Engineer: The target is a bacterial peptidyl-prolyl cis-trans isomerase.

Target sequence: MRISSSLVLAGLLAAPFAAAQAAGPVTTASGLVYESLKDGTGESPKATDTVKVHYKGTFLDGKEFDSSYKRGEPTSFPLNRVIPCWTEGVQRMKPGGKAKLTCPPAIAYGAAGAGGVIPPNATLNFEVELISVGR

Starting nanobody, numbered sequentially along the chain: QVQLVETGGGLVQAGGSLRLSCATSGFTYDILLSGWYRQAPGKERELVASILSNGRIYYADSVKGRFTISRDNAKNTISLEMNSLKPDDTAVYYCNIGALLMRTNDNWGQGTQVTVSS

The two are predicted to dock like this:
Amino acid sequence: MRISSSLVLAGLLAAPFAAAQAAGPVTTASGLVYESLKDGTGESPKATDTVKVHYKGTFLDGKEFDSSYKRGEPTSFPLNRVIPCWTEGVQRMKPGGKAKLTCPPAIAYGAAGAGGVIPPNATLNFEVELISVGR
Amino acid sequence: QVQLVETGGGLVQAGGSLRLSCATSGFTYDILLSGWYRQAPGKERELVASILSNGRIYYADSVKGRFTISRDNAKNTISLEMNSLKPDDTAVYYCNIGALLMRTNDNWGQGTQVTVSS
Repeated sequence: MRISSSLVLAGLLAAPFAAAQAAGPVTTASGLVYESLKDGTGESPKATDTVKVHYKGTFLDGKEFDSSYKRGEPTSFPLNRVIPCWTEGVQRMKPGGKAKLTCPPAIAYGAAGAGGVIPPNATLNFEVELISVGR
Repeated sequence: QVQLVETGGGLVQAGGSLRLSCATSGFTYDILLSGWYRQAPGKERELVASILSNGRIYYADSVKGRFTISRDNAKNTISLEMNSLKPDDTAVYYCNIGALLMRTNDNWGQGTQVTVSS
């Protein structure tokens, strides 16, 4: 008689689902390691959106190679034109959220590296704060 | 759409100099990385020099000490001063813009031909 609650299993009240979100980092099929640091609200960006972010990028030894904080303002990127790690990872975020992304070379800059800044086969860490989505 | 217009190429004798200029417009994102690339006949396009918005510069070993990259943010132009030119510098030269996080932009200009004769 009380079967209507079965539709809630789509992820609204499932305790295992809530516990999984409270767990630490997750590794996706691409090799992205995603860790939410602060939950955002609203709708996640799609790959075709422009995202406005604060971020910093570091090598595994902690040396910084890029930072919007050092430039003093957020940076906007078309999400489908960034490295694959970001295209996937930022779509898991919501406005106001923060996340740590660990990007193995296959979803970052590979064997080629980038611009004389990123060496070949580098694994990179990013801390990303999603400010807004420009649809 | 990003627009990239390269100028300043030409025919020059070995040991000569050229100054390339690249006019950029139509971008809808912050420009954090600017670069010059070249493609010789039968070869892949290669990075020659790049400059970050924080002033950090990279040169390929083959051009280091001979080429100088600069960017004028007020005029949205990227320049490449090429000195002590060699026949091996013969190529079509292209500029591009973006950010370190961005993949190579598919929207290239027509480039400017540099030919260095012996």

Analyst: All structures and outcomes here come from computed predictions, not from measurements of binding.

Engineer: The first trial is I31N in the binder's CDR1, where Ile31 has no consistent contact with the target. Would it be worth keeping?

Analyst: Yes, predicted binding improves, and this design becomes the baseline. Asn31 hydrogen-bonds to target Tyr55, which suggests that a polar side chain suits this spot better than a hydrocarbon one.

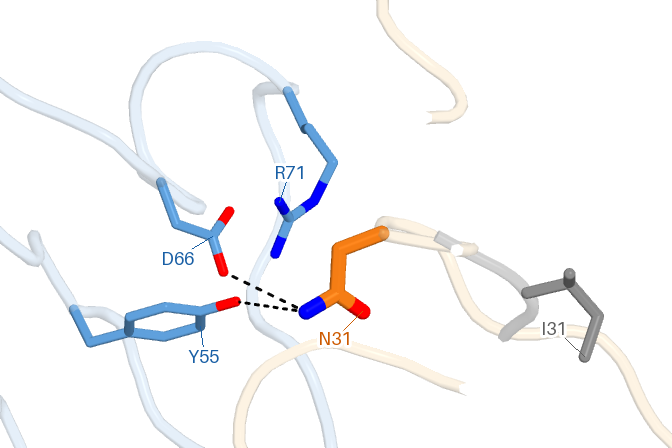
I31N near target Tyr55, Asp66 and Arg71, with the old side chain in gray overlaid on the new pose, the new one in orange and target residues in blue. Only one of the repeated predictions is pictured each time, with dashes for its possible hydrogen bonds; the text counts only contacts that most of the models share.

Engineer: Next come L33N in CDR1 and L101I in CDR3. Leu33 rests on target Ala114. Leu101 sits among target Tyr55, Phe77, Ile83, Trp86 and Phe126, and its backbone hydrogen-bonds to Ile83 and Tyr109. Is binding preserved?

Analyst: No, it is predicted to fall sharply. No reliable pose emerges, so there are no new contacts to interpret, and neither edit can be singled out.

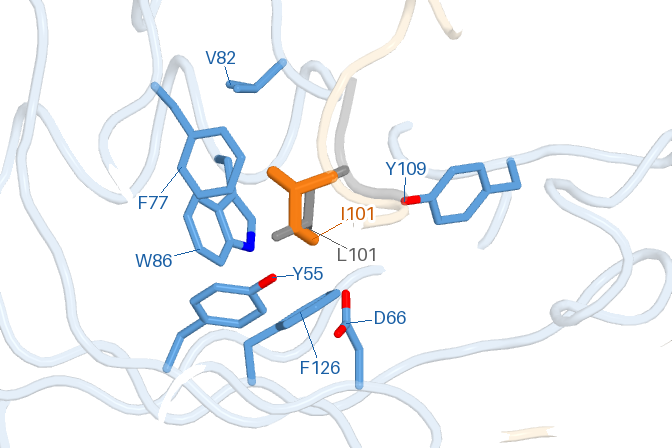
L101I among target Tyr55, Phe77, Trp86 and Phe126.

Engineer: In CDR3, Met102 lies against target Phe77, Pro78 and Arg81, while Arg103 hydrogen-bonds to target Arg81, Val82 and Thr87. Tell me whether M102W with R103S binds better or worse than the baseline.

Analyst: Far worse, by prediction. Trp102 touches only Phe77, and Ser103 keeps only the backbone bond to Arg81. A rigid ring may follow this surface less well than methionine, and serine probably lacks the reach of arginine.

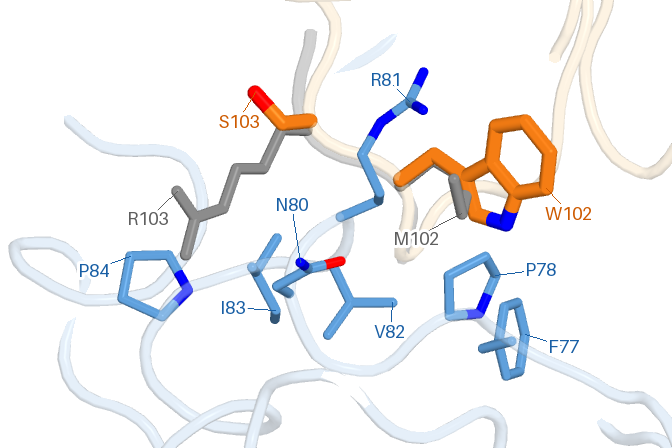
M102W and R103S beside target Phe77, Pro78, Arg81 and Val82.

Engineer: Arg56 in CDR2 only grazes target Glu64 and Val117, and Ala99 in CDR3 has no lasting contact. Would R56Y with A99R be worth adopting?

Analyst: Yes, modelled binding improves, and both join the baseline. Tyr56 rests on target Val117, while Arg99 lies against target Phe77 and hydrogen-bonds to the Ser76 backbone. Binder Asn54 also gains a bond to the backbone of target Phe65. Both new side chains seem to reach underused surface, though their shares of the gain are unknown.

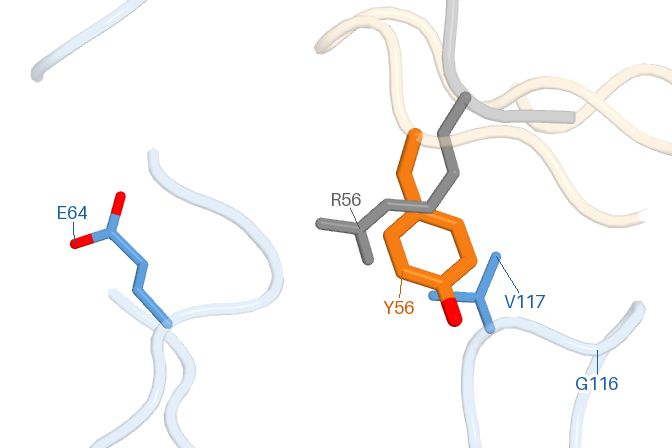
R56Y near target Glu64, Gly116 and Val117.

Engineer: Ser53 in CDR2 has no regular partner, and binder Met102 now touches target Pro78 and Arg81. Is binding preserved with S53R and M102G?

Analyst: No, the predicted loss is large. Arg53 presses against target Arg71, bringing positive charges together, and Gly102 only brushes Arg81. Binder Arg103 also loses its packing against target Val82 and its bond to Thr87. Repulsion and the missing methionine could both contribute.

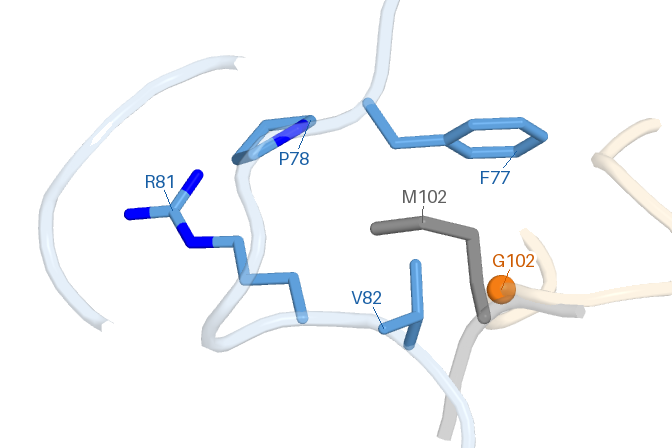
M102G beside target Phe77, Pro78, Arg81 and Val82.

Engineer: Now M102G is paired with N54S in CDR2, where Asn54 bonds to the backbone of target Phe65. Is that better or worse than the baseline?

Analyst: Worse, in the predictions. Ser54 scarcely reaches Phe65, Gly102 skims target Arg81 and Val82, and binder Asp30 loses a salt bridge to target Arg71. Glycine removes packing and can loosen a loop, making it a suspect in both trials, but neither isolates it.

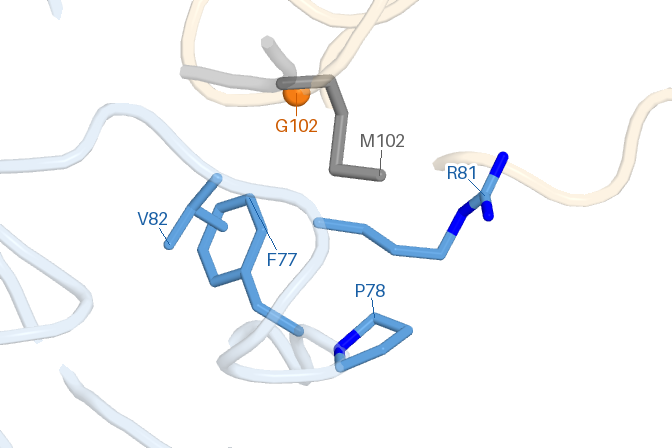
M102G with target Phe77, Pro78, Arg81 and Val82.

Engineer: Binder Tyr56 covers target Val117, and binder Arg99 engages target Ser76 and Phe77. Would Y56V with R99M be worth keeping?

Analyst: No, computed binding declines. Val56 has no stable contact, and Met99 keeps Phe77 but loses the Ser76 bond. Valine is probably too short, and methionine's side chain cannot donate a hydrogen bond as arginine's does.

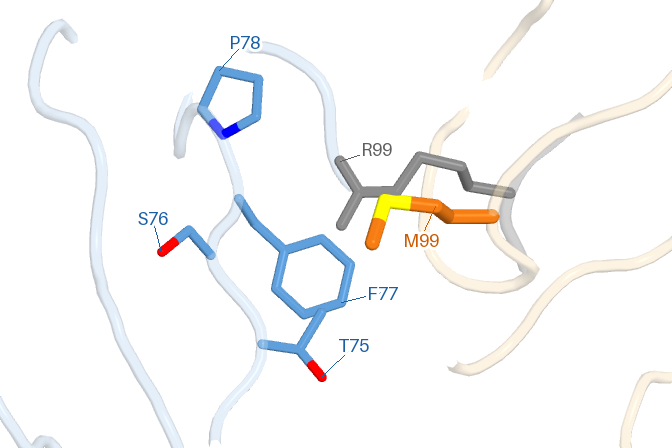
R99M along target Thr75, Ser76, Phe77 and Pro78.

Engineer: In CDR3, Leu100 touches target Phe65, Asp66 and Tyr109, and Leu101 fills the aromatic pocket. Does binding survive L100P with L101I?

Analyst: It is predicted to be much reduced. Pro100 keeps only Asp66. Ile101 stays in the pocket with its backbone bonds, but leans on target Val82 in place of Ile83. Proline may constrain the loop, and isoleucine, branching nearer the backbone, may fit less well.

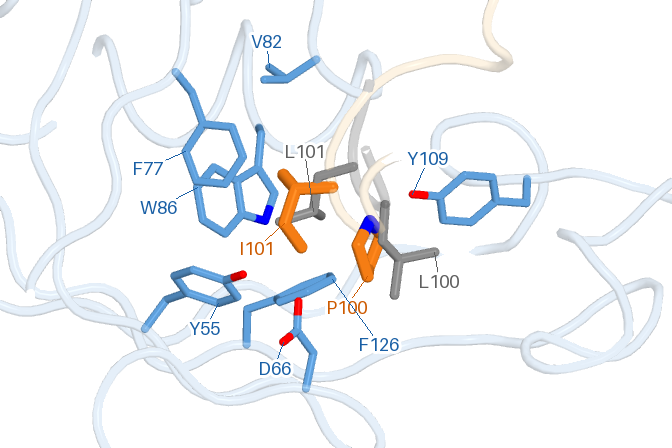
L100P and L101I among target Tyr55, Asp66, Phe77, Val82 and Trp86.

Engineer: Take L101H alone, replacing the binder's leucine in that same pocket. Does it leave binding better or worse?

Analyst: Far worse, as modelled. His101 still meets target Tyr55, Phe77, Trp86 and Phe126 and adds hydrogen bonds to Asp66 and Tyr109, though packing against Ile83 goes. The likely lesson is that extra hydrogen bonds do not repay the cost of burying a polar ring in a hydrophobic pocket.

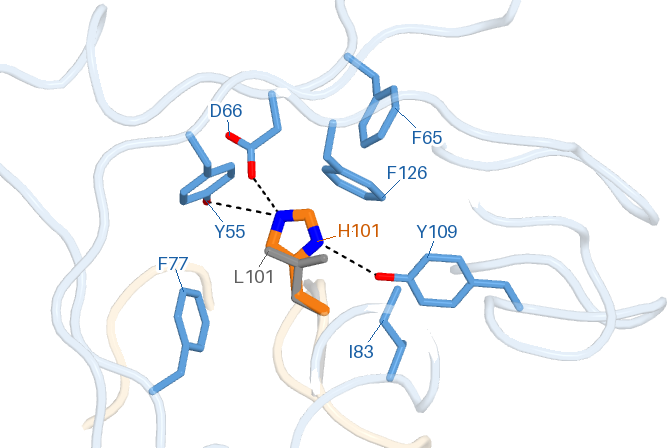
L101H among target Tyr55, Asp66, Phe77, Ile83 and Tyr109.

Engineer: Neither Gly98 nor Thr104 in CDR3 keeps contact with the target. If G98K and T104D were adopted, would they be worth keeping?

Analyst: Yes, predicted binding improves, and both enter the baseline. Neither new residue holds a contact, so direct interactions don't explain it. Elsewhere, binder Asn31 and Arg99 gain hydrogen bonds to target Tyr55 and Thr75 respectively, and binder Tyr56 meets target Lys63. An effect on the loop's shape is possible.

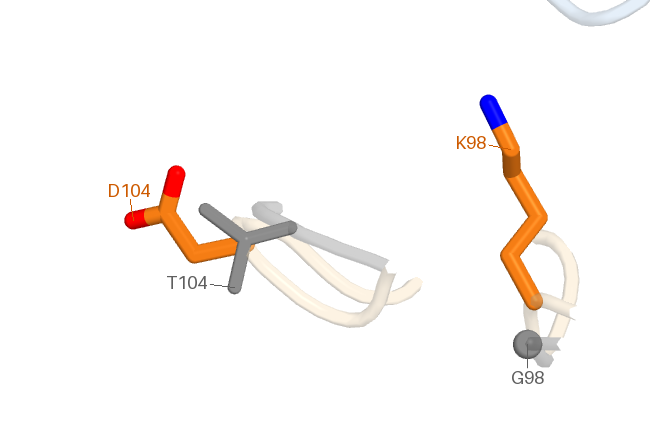
G98K and T104D, with no target residue close enough to draw.

Engineer: In CDR2, Asn54 bonds to the backbone of target Phe65, while Ile57 has no settled contact. Is binding preserved with N54S and I57T?

Analyst: Yes, essentially preserved in the predictions, so the baseline stays. Ser54 makes the same bond, and Thr57 just brushes target Val117. One small polar residue seems able to replace another at position 54.

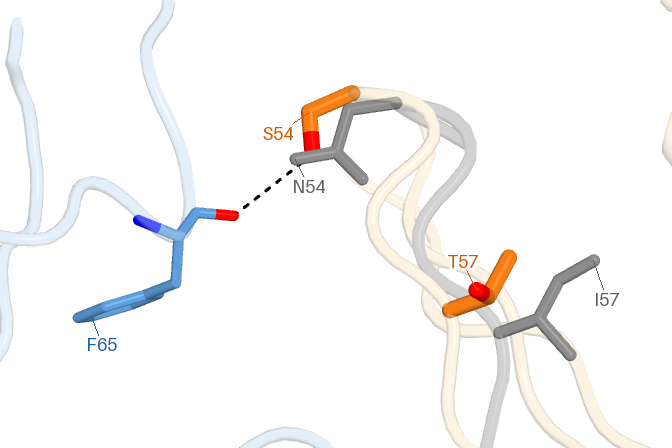
N54S and I57T with target Phe65.

Engineer: In CDR1, Asp30 lies against target Arg71, and Asn31 bonds to target Tyr55. Tell me whether D30E with N31H is better or worse.

Analyst: Neither; computed binding looks about equal, and the edits are not kept. Glu30 loses the contact, but His31 touches and hydrogen-bonds to target Asp66 and Arg71. Gains and losses may cancel on this polar patch.

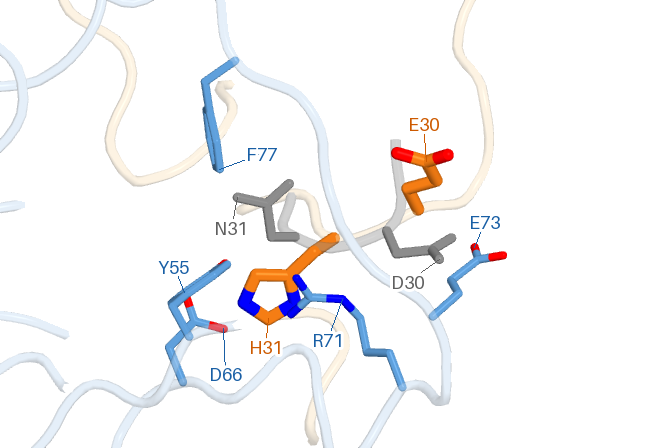
D30E and N31H near target Tyr55, Asp66, Arg71 and Glu73.

Engineer: Would S53R be worth keeping by itself? Binder Ser53 still has no regular partner.

Analyst: Not especially; predicted binding barely changes. This time Arg53 makes no lasting contact, even with target Arg71. That points toward M102G in their earlier pairing, although the baseline and the arginine's placement were different then.

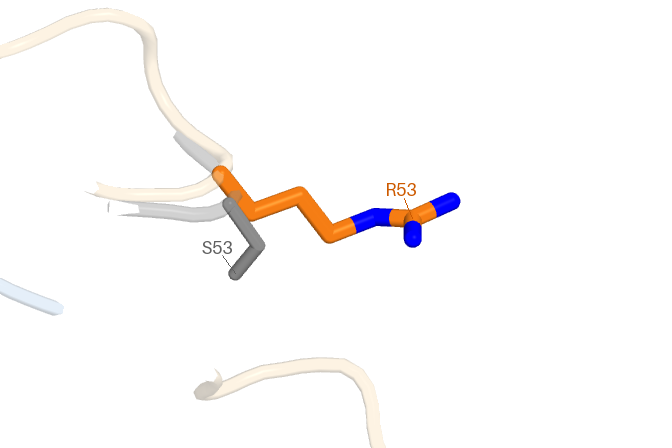
S53R, with no target residue near enough to show.

Engineer: And is binding preserved with N54S alone, at the binder residue that bonds to target Phe65?

Analyst: Yes, it is expected to be about the same, and Asn54 stays. Ser54 again keeps the backbone bond, which is probably why it is tolerated. This adds to the suspicion that M102G drove the loss when those two were paired.

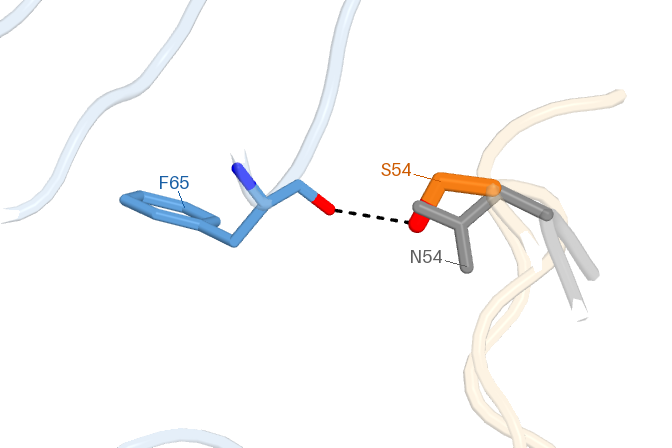
N54S beside target Phe65.

Engineer: Binder Asp30 touches target Arg71, and binder Leu33 touches target Ala114. Do D30G and L33F leave binding better or worse?

Analyst: Much worse, by prediction. Gly30 hardly reaches Arg71, and Phe33 lies on target Gly115 and Val117 instead of Ala114. Binder Tyr56 also loses target Lys63 and Glu64. The larger ring may shift the binder, though losing the aspartate could matter too.

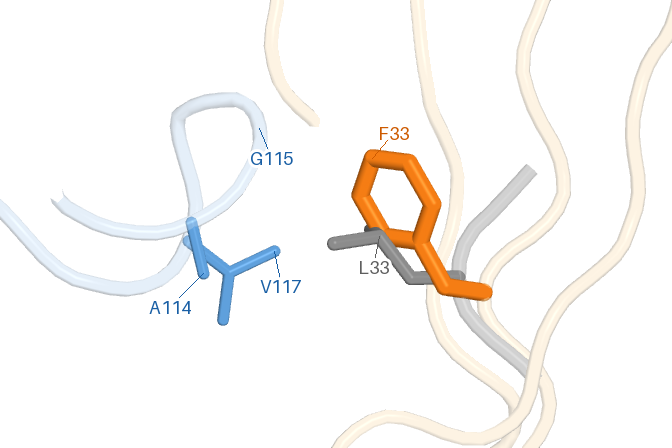
L33F against target Ala114, Gly115 and Val117.

Engineer: Would N31L with L33I be worth adopting? The old binder residues meet target Tyr55 and Ala114, respectively.

Analyst: No, modelled binding declines. Leu31 only grazes target Tyr55, Asp66 and Arg71, while Ile33 keeps Ala114 and adds target Val117. That fits a preference for a polar residue at 31, but an effect of Ile33 cannot be excluded.

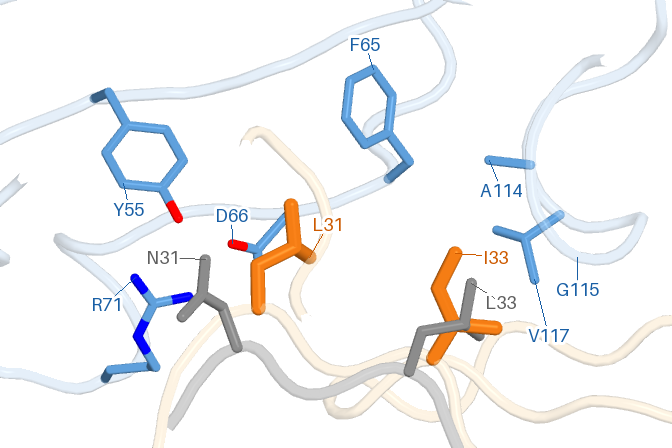
N31L and L33I near target Tyr55, Asp66, Arg71, Ala114 and Val117.

Engineer: Ser50 in CDR2 sits against target Gly115 and bonds to its backbone, and binder Asp30 rests on target Arg71. Is binding preserved with D30S and S50Q?

Analyst: No, it is predicted to weaken. Ser30 hydrogen-bonds to Arg71, and Gln50 still touches Gly115 but bonds to the backbone of target Gly116 instead. The cost may come from losing a negative charge near arginine, or from fitting a longer side chain against that loop.

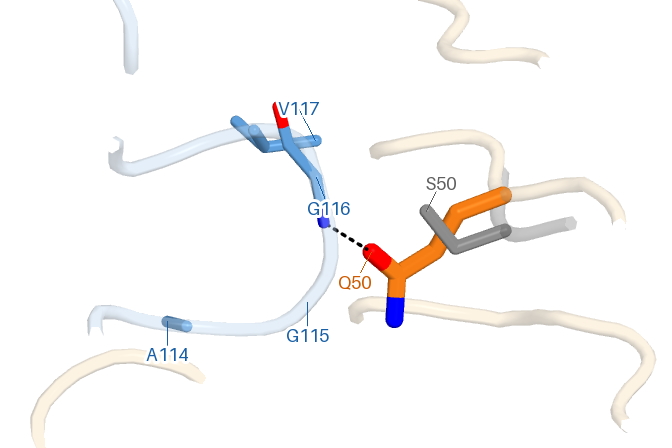
S50Q beside target Ala114, Gly115, Gly116 and Val117.

Engineer: Which design is best overall?

Analyst: The one carrying I31N, R56Y, G98K, A99R and T104D. It is predicted to bind far better than the start, with a confidently modelled interface.

Its sequence: QVQLVETGGGLVQAGGSLRLSCATSGFTYDNLLSGWYRQAPGKERELVASILSNGYIYYADSVKGRFTISRDNAKNTISLEMNSLKPDDTAVYYCNIKRLLMRDNDNWGQGTQVTVSS

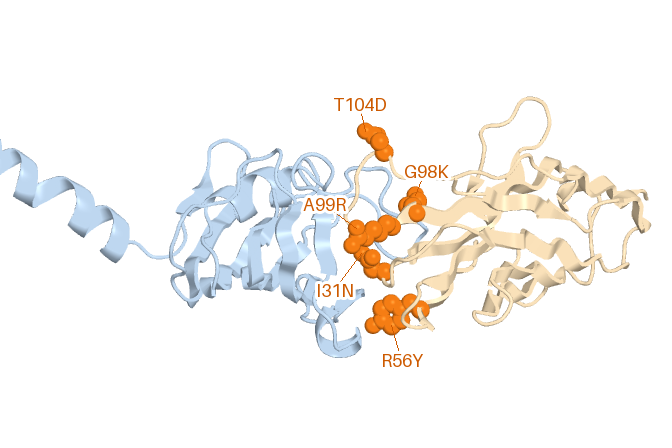
The final complex, with the target in pale blue, the binder in pale orange and side chains that differ from the start as orange spheres.

Engineer: What does this target want from a binder?

Analyst: The predictions favor an interface anchored by CDR3, with leucine at binder position 101 in the pocket of target Tyr55, Phe77, Ile83, Trp86 and Phe126. Beside it they favor the flexible hydrophobic side chains of Leu100 and Met102, flanked by Arg99 and Arg103, which both pack and reach target backbone atoms. The evidence for these neighbors comes from paired edits, as does that for binder Lys98 and Asp104, which appear to help indirectly.

In the other binder loops, they favor an acidic residue at 30 near target Arg71, a hydrogen-bonding one at 31, leucine at 33, small polar side chains at 50 and 54, and tyrosine at 56.

The clearest thing to avoid is histidine at binder position 101, despite its extra hydrogen bonds. Paired edits also count against isoleucine there, proline at 100, glycine or tryptophan at 102, serine at 103, asparagine or phenylalanine at 33, and glutamine at 50.